Mutation by mutation: a minibinder against a metallopeptidase family protein

The target is a metallopeptidase family protein from an unclassified Anaerotignum.

Target sequence: MISMEEFEILADQVANEIPSVFYNGLNGGIRLKEEERLHPLSREKAPVYILGLYIKDEFLGCRIELYYGSFAKVCRNFVKERMIKEIRDVLRHEFQHHVEIMCGNIDLILEDEKELKKIEKRRRRNM

Starting minibinder, the first baseline: NELTPEMARAMWEILRRLSRRGRYRSEEDAILAALEDALFAEEEAELEKEMHEIAESIEEALAQ

Co-folded model of the target and the binder:
Amino acid sequence: MISMEEFEILADQVANEIPSVFYNGLNGGIRLKEEERLHPLSREKAPVYILGLYIKDEFLGCRIELYYGSFAKVCRNFVKERMIKEIRDVLRHEFQHHVEIMCGNIDLILEDEKELKKIEKRRRRNM
Amino acid sequence: NELTPEMARAMWEILRRLSRRGRYRSEEDAILAALEDALFAEEEAELEKEMHEIAESIEEALAQ
Repeated sequence: MISMEEFEILADQVANEIPSVFYNGLNGGIRLKEEERLHPLSREKAPVYILGLYIKDEFLGCRIELYYGSFAKVCRNFVKERMIKEIRDVLRHEFQHHVEIMCGNIDLILEDEKELKKIEKRRRRNM
Repeated sequence: NELTPEMARAMWEILRRLSRRGRYRSEEDAILAALEDALFAEEEAELEKEMHEIAESIEEALAQ
């Protein structure tokens, strides 16, 4: 598993791939957190990790957070190239939230909930 | 020089096409990710190019 420091380097590389126009209004930037983040519906034998969040704060503005601890759990066996691809996919998803919220569109919030329901359904079937 | 709704929609649509997985992960999803990465690689390259073209077009529009 890569270190927090290596994760920061890779996340910065991925962030630089995203054209500057997508950063418009993202005044809190992209923040990397060492903690892991579990969804409240996680179970001991079937954890659901949150890899990133888009946060709109009245005073701090709009920001994206990525959780190294969550990546460390989900991607523990990933080589560097696979880790970069996972970071890229998560960041693109959180940028979708940023653009959608700026447009007043809530469709992506509903898709996240639907995705969680699919995960829960698969686990129920496989029990 | 604000983003118009049309510009924001184009930005959203390209990110939606590029983003194949959401923000939640289980360990089971790691295996699926490997298969999806292999199957999606060529399409992803084309969509990345399109994303940069859309961004450039928006930059020109904002510059007037």

Every structure and every verdict on binding below is a computed prediction of interface quality, with no experiment behind it.

Following I58K, binding to the target is predicted to be greatly reduced. Position 58 lies near the end of the binder's second helix, where the baseline's isoleucine rests against V21 of the target. The lysine hardly contacts V21 at all. Around it, the backbone of the binder's N1 picks up a hydrogen bond to the target's N24 and S19 reaches H93, while L3 loses its contact with N24. A likely reason for the drop is that a charged side chain is a poor partner for a greasy valine. The baseline keeps I58.

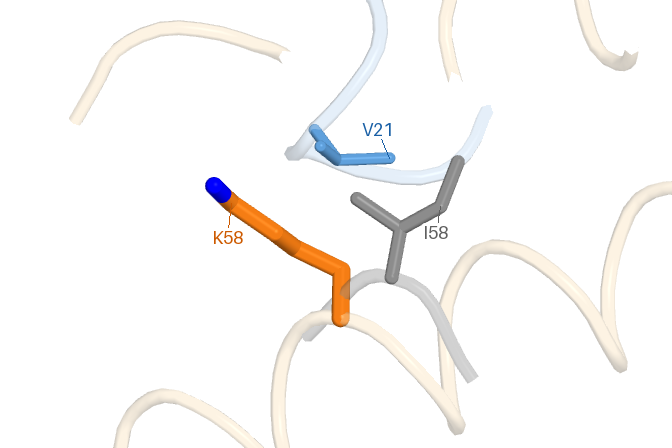
I58K in close-up beside V21 of the target, with the old side chain in gray, the new one in orange and the target in blue. These views use one predicted model apiece and draw its polar contacts as dashes; the text goes by what most predictions agree on, which may be fewer bonds.

Owing to R21E, the complex is predicted to weaken. R21 sits in the loop joining the binder's two helices, and in the baseline it forms salt bridges with E86 and D89 of the target. Glutamate cannot do this, since it carries the same charge as those two residues. All that is left at position 21 is a hydrogen bond from the binder's backbone to H93. Two neighbors also lose contacts: Y24 with V48, and A30 with F78. The reversal of charge in front of an acidic patch probably accounts for the result. R21 stays in the baseline.

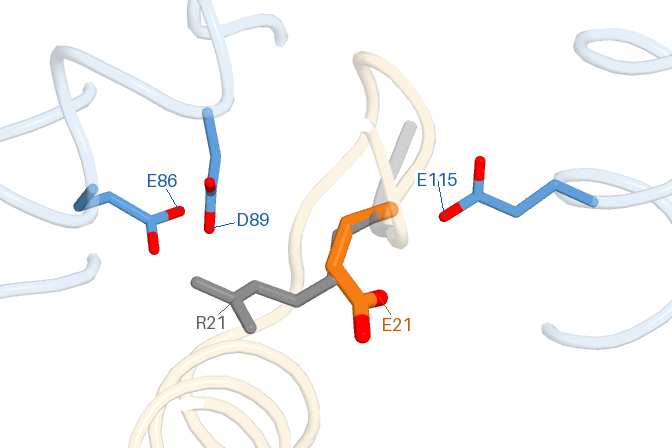
R21E in close-up, with E86, D89 and E115 of the target.

Annotation for the binder: R20S+E28M is predicted to make it bind the target far worse. R20 is in the same loop and only grazes the target's D89; S20 has no lasting contact. E28, early in the second helix, touches nothing steadily, and neither does M28. Elsewhere, the binder's E48 even gains a salt bridge with R88. These contacts are too thin to explain so large a predicted loss, and because the two mutations arrive together, neither can be blamed alone. The baseline is unchanged.

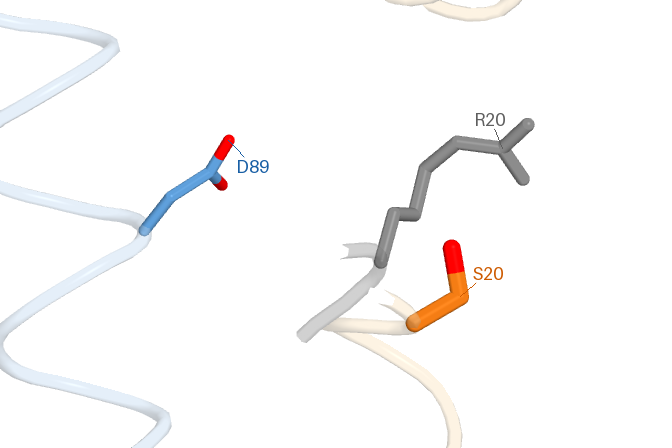
R20S in close-up, with D89 of the target.

Following E48Q, binding to the target is predicted to be essentially unaltered. E48 is in the second helix, where it lies against the target's R92 and forms a salt bridge with it. Glutamine has nearly the same size but no charge, and it makes a hydrogen bond to R92 instead. One polar contact replaces another, which may be why the prediction hardly moves. The mutant is no improvement, so E48 remains.

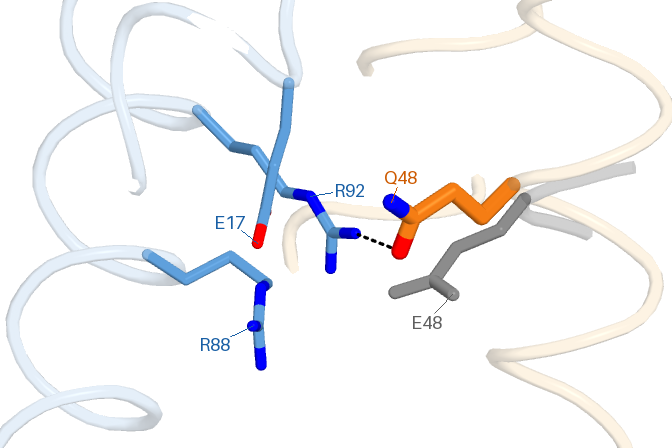
E48Q in close-up, with E17, R88 and R92 of the target.

Owing to L32E, the complex is predicted to strengthen. Position 32 is also in the second helix, but neither the leucine nor the glutamate has a steady contact with the target, and no contact changes elsewhere. The interface therefore does not explain the gain. What can be said is that an acidic side chain is acceptable here, and that leucine was not earning its place through contact with the target. L32E is carried forward into the baseline.

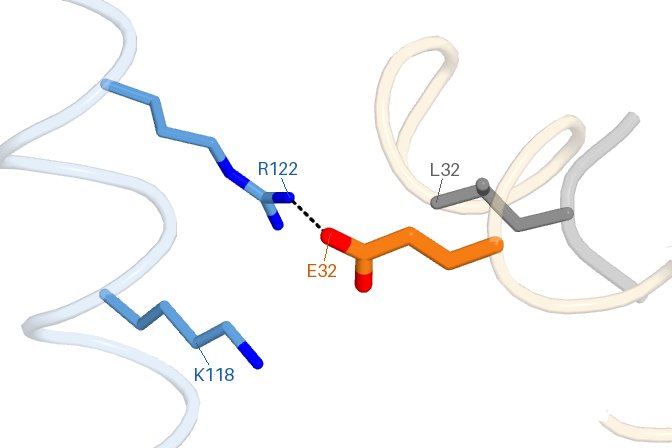
L32E in close-up, with K118 and R122 of the target.

Annotation for the binder: Y24A is predicted to make it bind the target better. Y24 lies in the loop between the helices, its ring set against H39, V48 and I50 of the target. Alanine still touches H39 and I50 but gives up V48. Meanwhile the backbone of the binder's R21 gains a hydrogen bond to H93, and E27 settles against V74 and R76, though R25 lets go of V74. Perhaps the small side chain lets the neighboring residues sit closer to the target. The mutant becomes the baseline, now with E32 and A24.

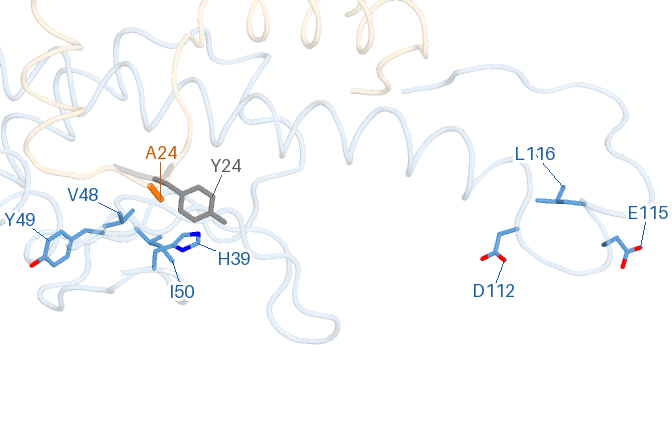
Y24A in close-up, with H39, V48, Y49, I50, D112, E115 and L116 of the target.

Following L15Y, binding to the target is predicted to be greatly reduced. L15 is in the middle of the first helix, nestled against F22, F95 and Q96 of the target. Tyrosine keeps all three and adds R92, so a simple tally at this position would suggest a gain. The damage shows up elsewhere, around the target's D89: R20 loses a backbone hydrogen bond to it, R21 its packing and R25 its salt bridge, while the binder's acidic D37 and E44 come close to it. The larger side chain may not fit without shifting the rest of the binder. L15 stays.

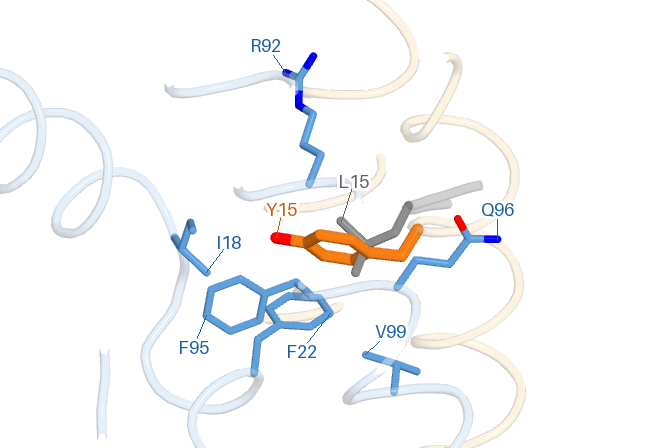
L15Y in close-up, with I18, F22, R92, F95, Q96 and V99 of the target.

Owing to R23I+E59D, the complex is predicted to weaken. R23, in the loop, pairs backbone to backbone with the target's L51, lies against L53 and E94, forms a salt bridge with E94 and a hydrogen bond to H97. Isoleucine keeps the backbone pairing and touches I50 and H93, but it has no charge to offer E94. E59, near the end of the second helix, has a hydrogen bond to S20, whereas the shorter aspartate scarcely meets S20 or V21. Loop contacts from R20 and R21 to D89, and from R25 to E86, also disappear. Both positions lose polar contacts, which fits the prediction, but their shares cannot be separated. The baseline keeps R23 and E59.

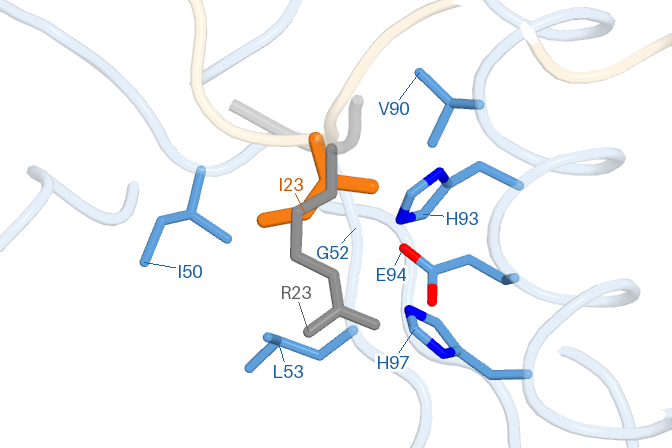
R23I in close-up, with I50, G52, L53, V90, H93, E94 and H97 of the target.

Annotation for the binder: E27R+D29E is predicted to make it bind the target better. Both positions are at the start of the second helix. E27 lies against V74 and R76 and forms a salt bridge with R76. Arginine gives up that salt bridge, yet its side chain forms hydrogen bonds to the backbone of V74 and R76 while still resting on both. Position 29 has no steady contact before or after. Nearby, A30 gains a backbone hydrogen bond to R82 and I31 gains contact with F78, while R25 loses its packing on E86. The new hydrogen bonds from R27 may help, but D29E came along with it, so the gain belongs to the pair. Both are carried forward.

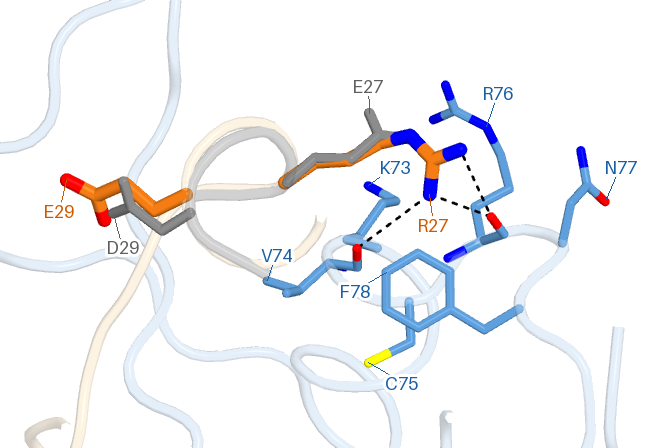
E27R and D29E in close-up, with K73, V74, C75, R76, N77 and F78 of the target.

Following G22P+D37E, binding to the target is predicted to be greatly reduced. G22, in the loop, makes only slight contact with D89 and H93, and P22 makes none that lasts. D37, in the second helix, has a salt bridge with R82 and sits uncomfortably near the like-charged E86; E37 keeps the salt bridge and also lies against K85. The backbone hydrogen bond from A30 to R82 is lost. The contacts at position 37 hold up, so they do not explain the fall. Proline is far more rigid than glycine, which could matter in a loop, but the pair was never split. The baseline stands.

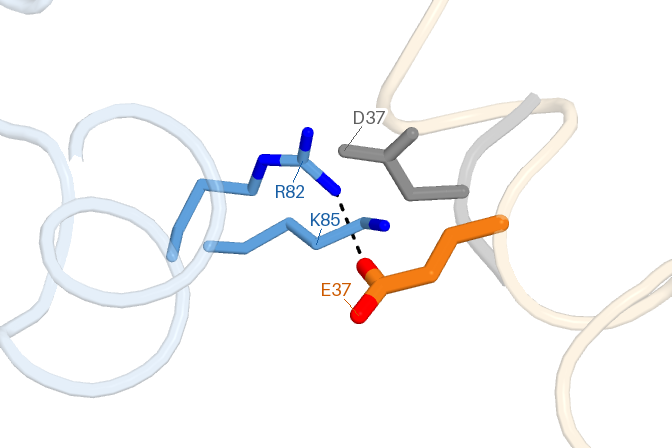
D37E in close-up, with R82 and K85 of the target.

Owing to R16N, the complex is predicted to stay about as it was. R16 is in the first helix and lies against the target's Q96. The shorter asparagine makes a hydrogen bond to the same residue, while I14 loses its contact with F22. Polar asparagine still suits polar Q96, a plausible reason for the small effect. R16 remains in the baseline.

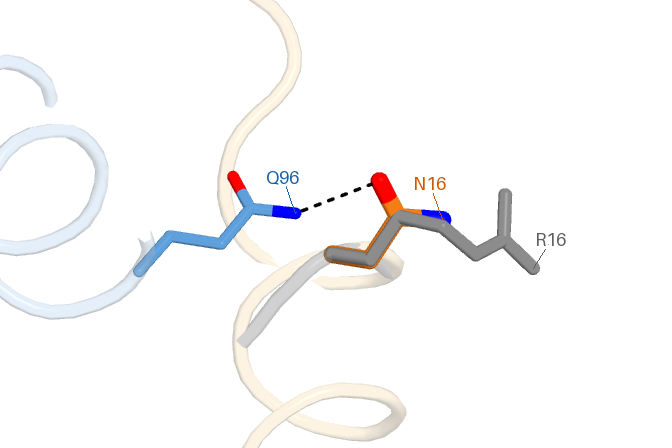
R16N in close-up, with Q96 of the target.

Annotation for the binder: R27Y+I31L is predicted to make it bind the target no differently. Tyrosine at 27 still rests on R76 but loses V74 and both of the arginine's hydrogen bonds to the target's backbone. Leucine at 31, one turn further along the second helix, stays against F78 just as isoleucine does. A30 also loses its hydrogen bond to R82. With these losses and no clear change in the prediction, the bonds made by R27 look helpful at most, not essential, unless I31L is quietly compensating. The baseline keeps R27 and I31.

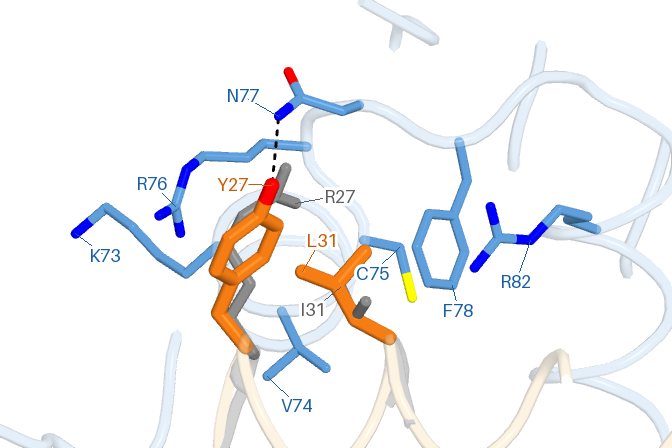
R27Y and I31L in close-up, with K73, V74, C75, R76, N77, F78 and R82 of the target.

Following M11I+I58D, binding to the target is predicted to be greatly reduced. In the baseline, M11 of the first helix fills a greasy area formed by V21, F22, V99 and M102, and I58 sits against V21. For the mutant, the model does not settle on a trustworthy arrangement, so no new contacts can be read. An acidic side chain facing V21 is a likely problem, in keeping with I58K, but the part played by M11I is unknown. Neither mutation is kept.

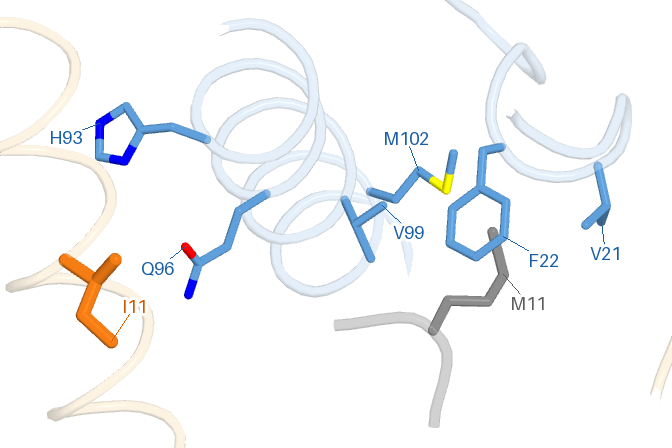
M11I in close-up, the mutant laid onto the earlier design's pose, with V21, F22, H93, Q96, V99 and M102 of the target.

Owing to A55I, the complex is predicted to stay about as it was. A55 is in the second helix and touches P19. Isoleucine reaches V21 and F22 as well, a good match of greasy surfaces. In exchange, M11 loses M102, I14 loses F22 and R21 loses its salt bridge with E86, although D37 gains one with K85. The gains and losses may roughly cancel. A55 stays.

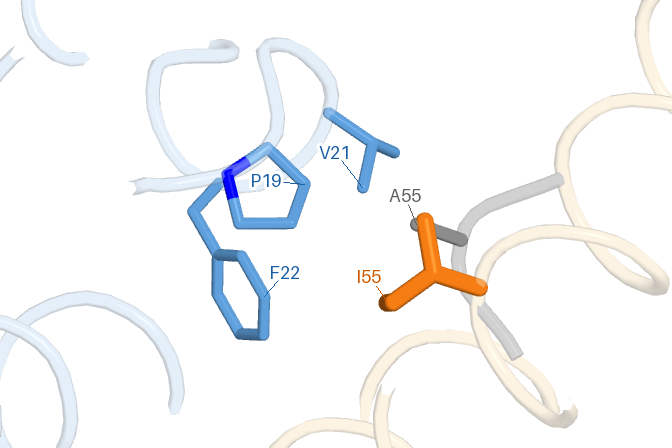
A55I in close-up, with P19, V21 and F22 of the target.

Annotation for the binder: I31V is predicted to make it bind the target no differently. Valine is slightly smaller than isoleucine but still greasy, and it keeps the contact with F78. L3 gains M102 and R25 gains V74, without a visible benefit in the prediction. The like-for-like swap probably explains the flat result. I31 remains.

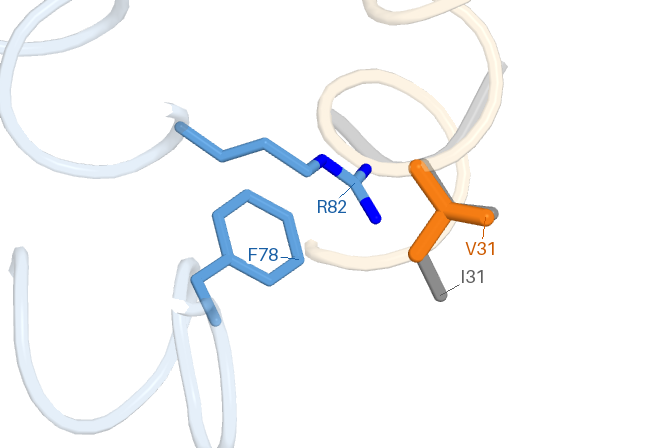
I31V in close-up, with F78 and R82 of the target.

Following P5D, binding to the target is predicted to be essentially unaltered. P5, at the start of the first helix, lies against I106 and L110 of the target, and aspartate has no steady contact there. R9 loses its salt bridge with D107 and M11 its contact with M102, while L3 gains M102 and the backbone of R21 gains a hydrogen bond to D89. This edge of the interface seems to matter little to the prediction. P5 stays.

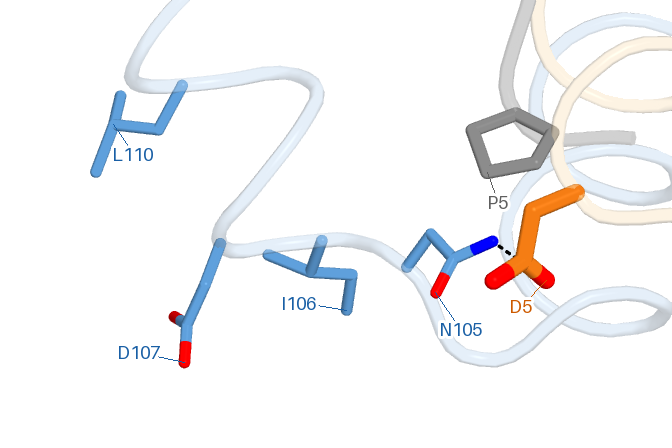
P5D in close-up, with N105, I106, D107 and L110 of the target.

The best design is therefore the baseline carrying L32E, Y24A, E27R and D29E, and it is predicted to bind far better than the starting one.

Final minibinder: NELTPEMARAMWEILRRLSRRGRARSREEAIEAALEDALFAEEEAELEKEMHEIAESIEEALAQ

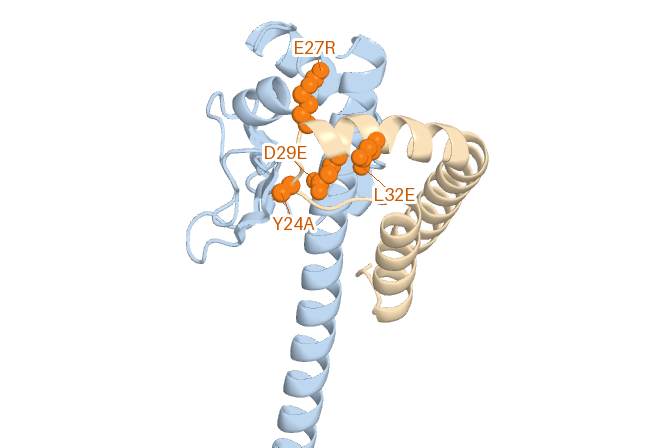
The whole final complex, with the target in pale blue, the binder in pale orange and the side chains that differ from the start as orange spheres.

Taken together, the predictions favor a binder that meets this target in two ways. Against the greasy surface around V21, F22, F95 and V99, they favor uncharged, well-fitted side chains: isoleucine at 58, where lysine fails alone and aspartate fails in a pair, and leucine at 15, where tyrosine is too much. M11 sits in the same area, but its own weight is untested. Against the acidic E86, D89 and E94, they favor a basic loop. R21 has the clearest support, while R23 and R20 are backed only by paired mutations. At 24, small alanine is preferred to tyrosine. At 27, arginine came in with a gain shared with D29E, yet tyrosine, paired with I31L, does about as well. Positions 5, 16, 31, 48 and 55 tolerate the single changes tried, and glutamate at 32 helps for reasons the contacts do not show. The things to avoid are charge facing V21, acid at position 21 and extra bulk at 15; proline at 22 deserves caution until it is tested alone.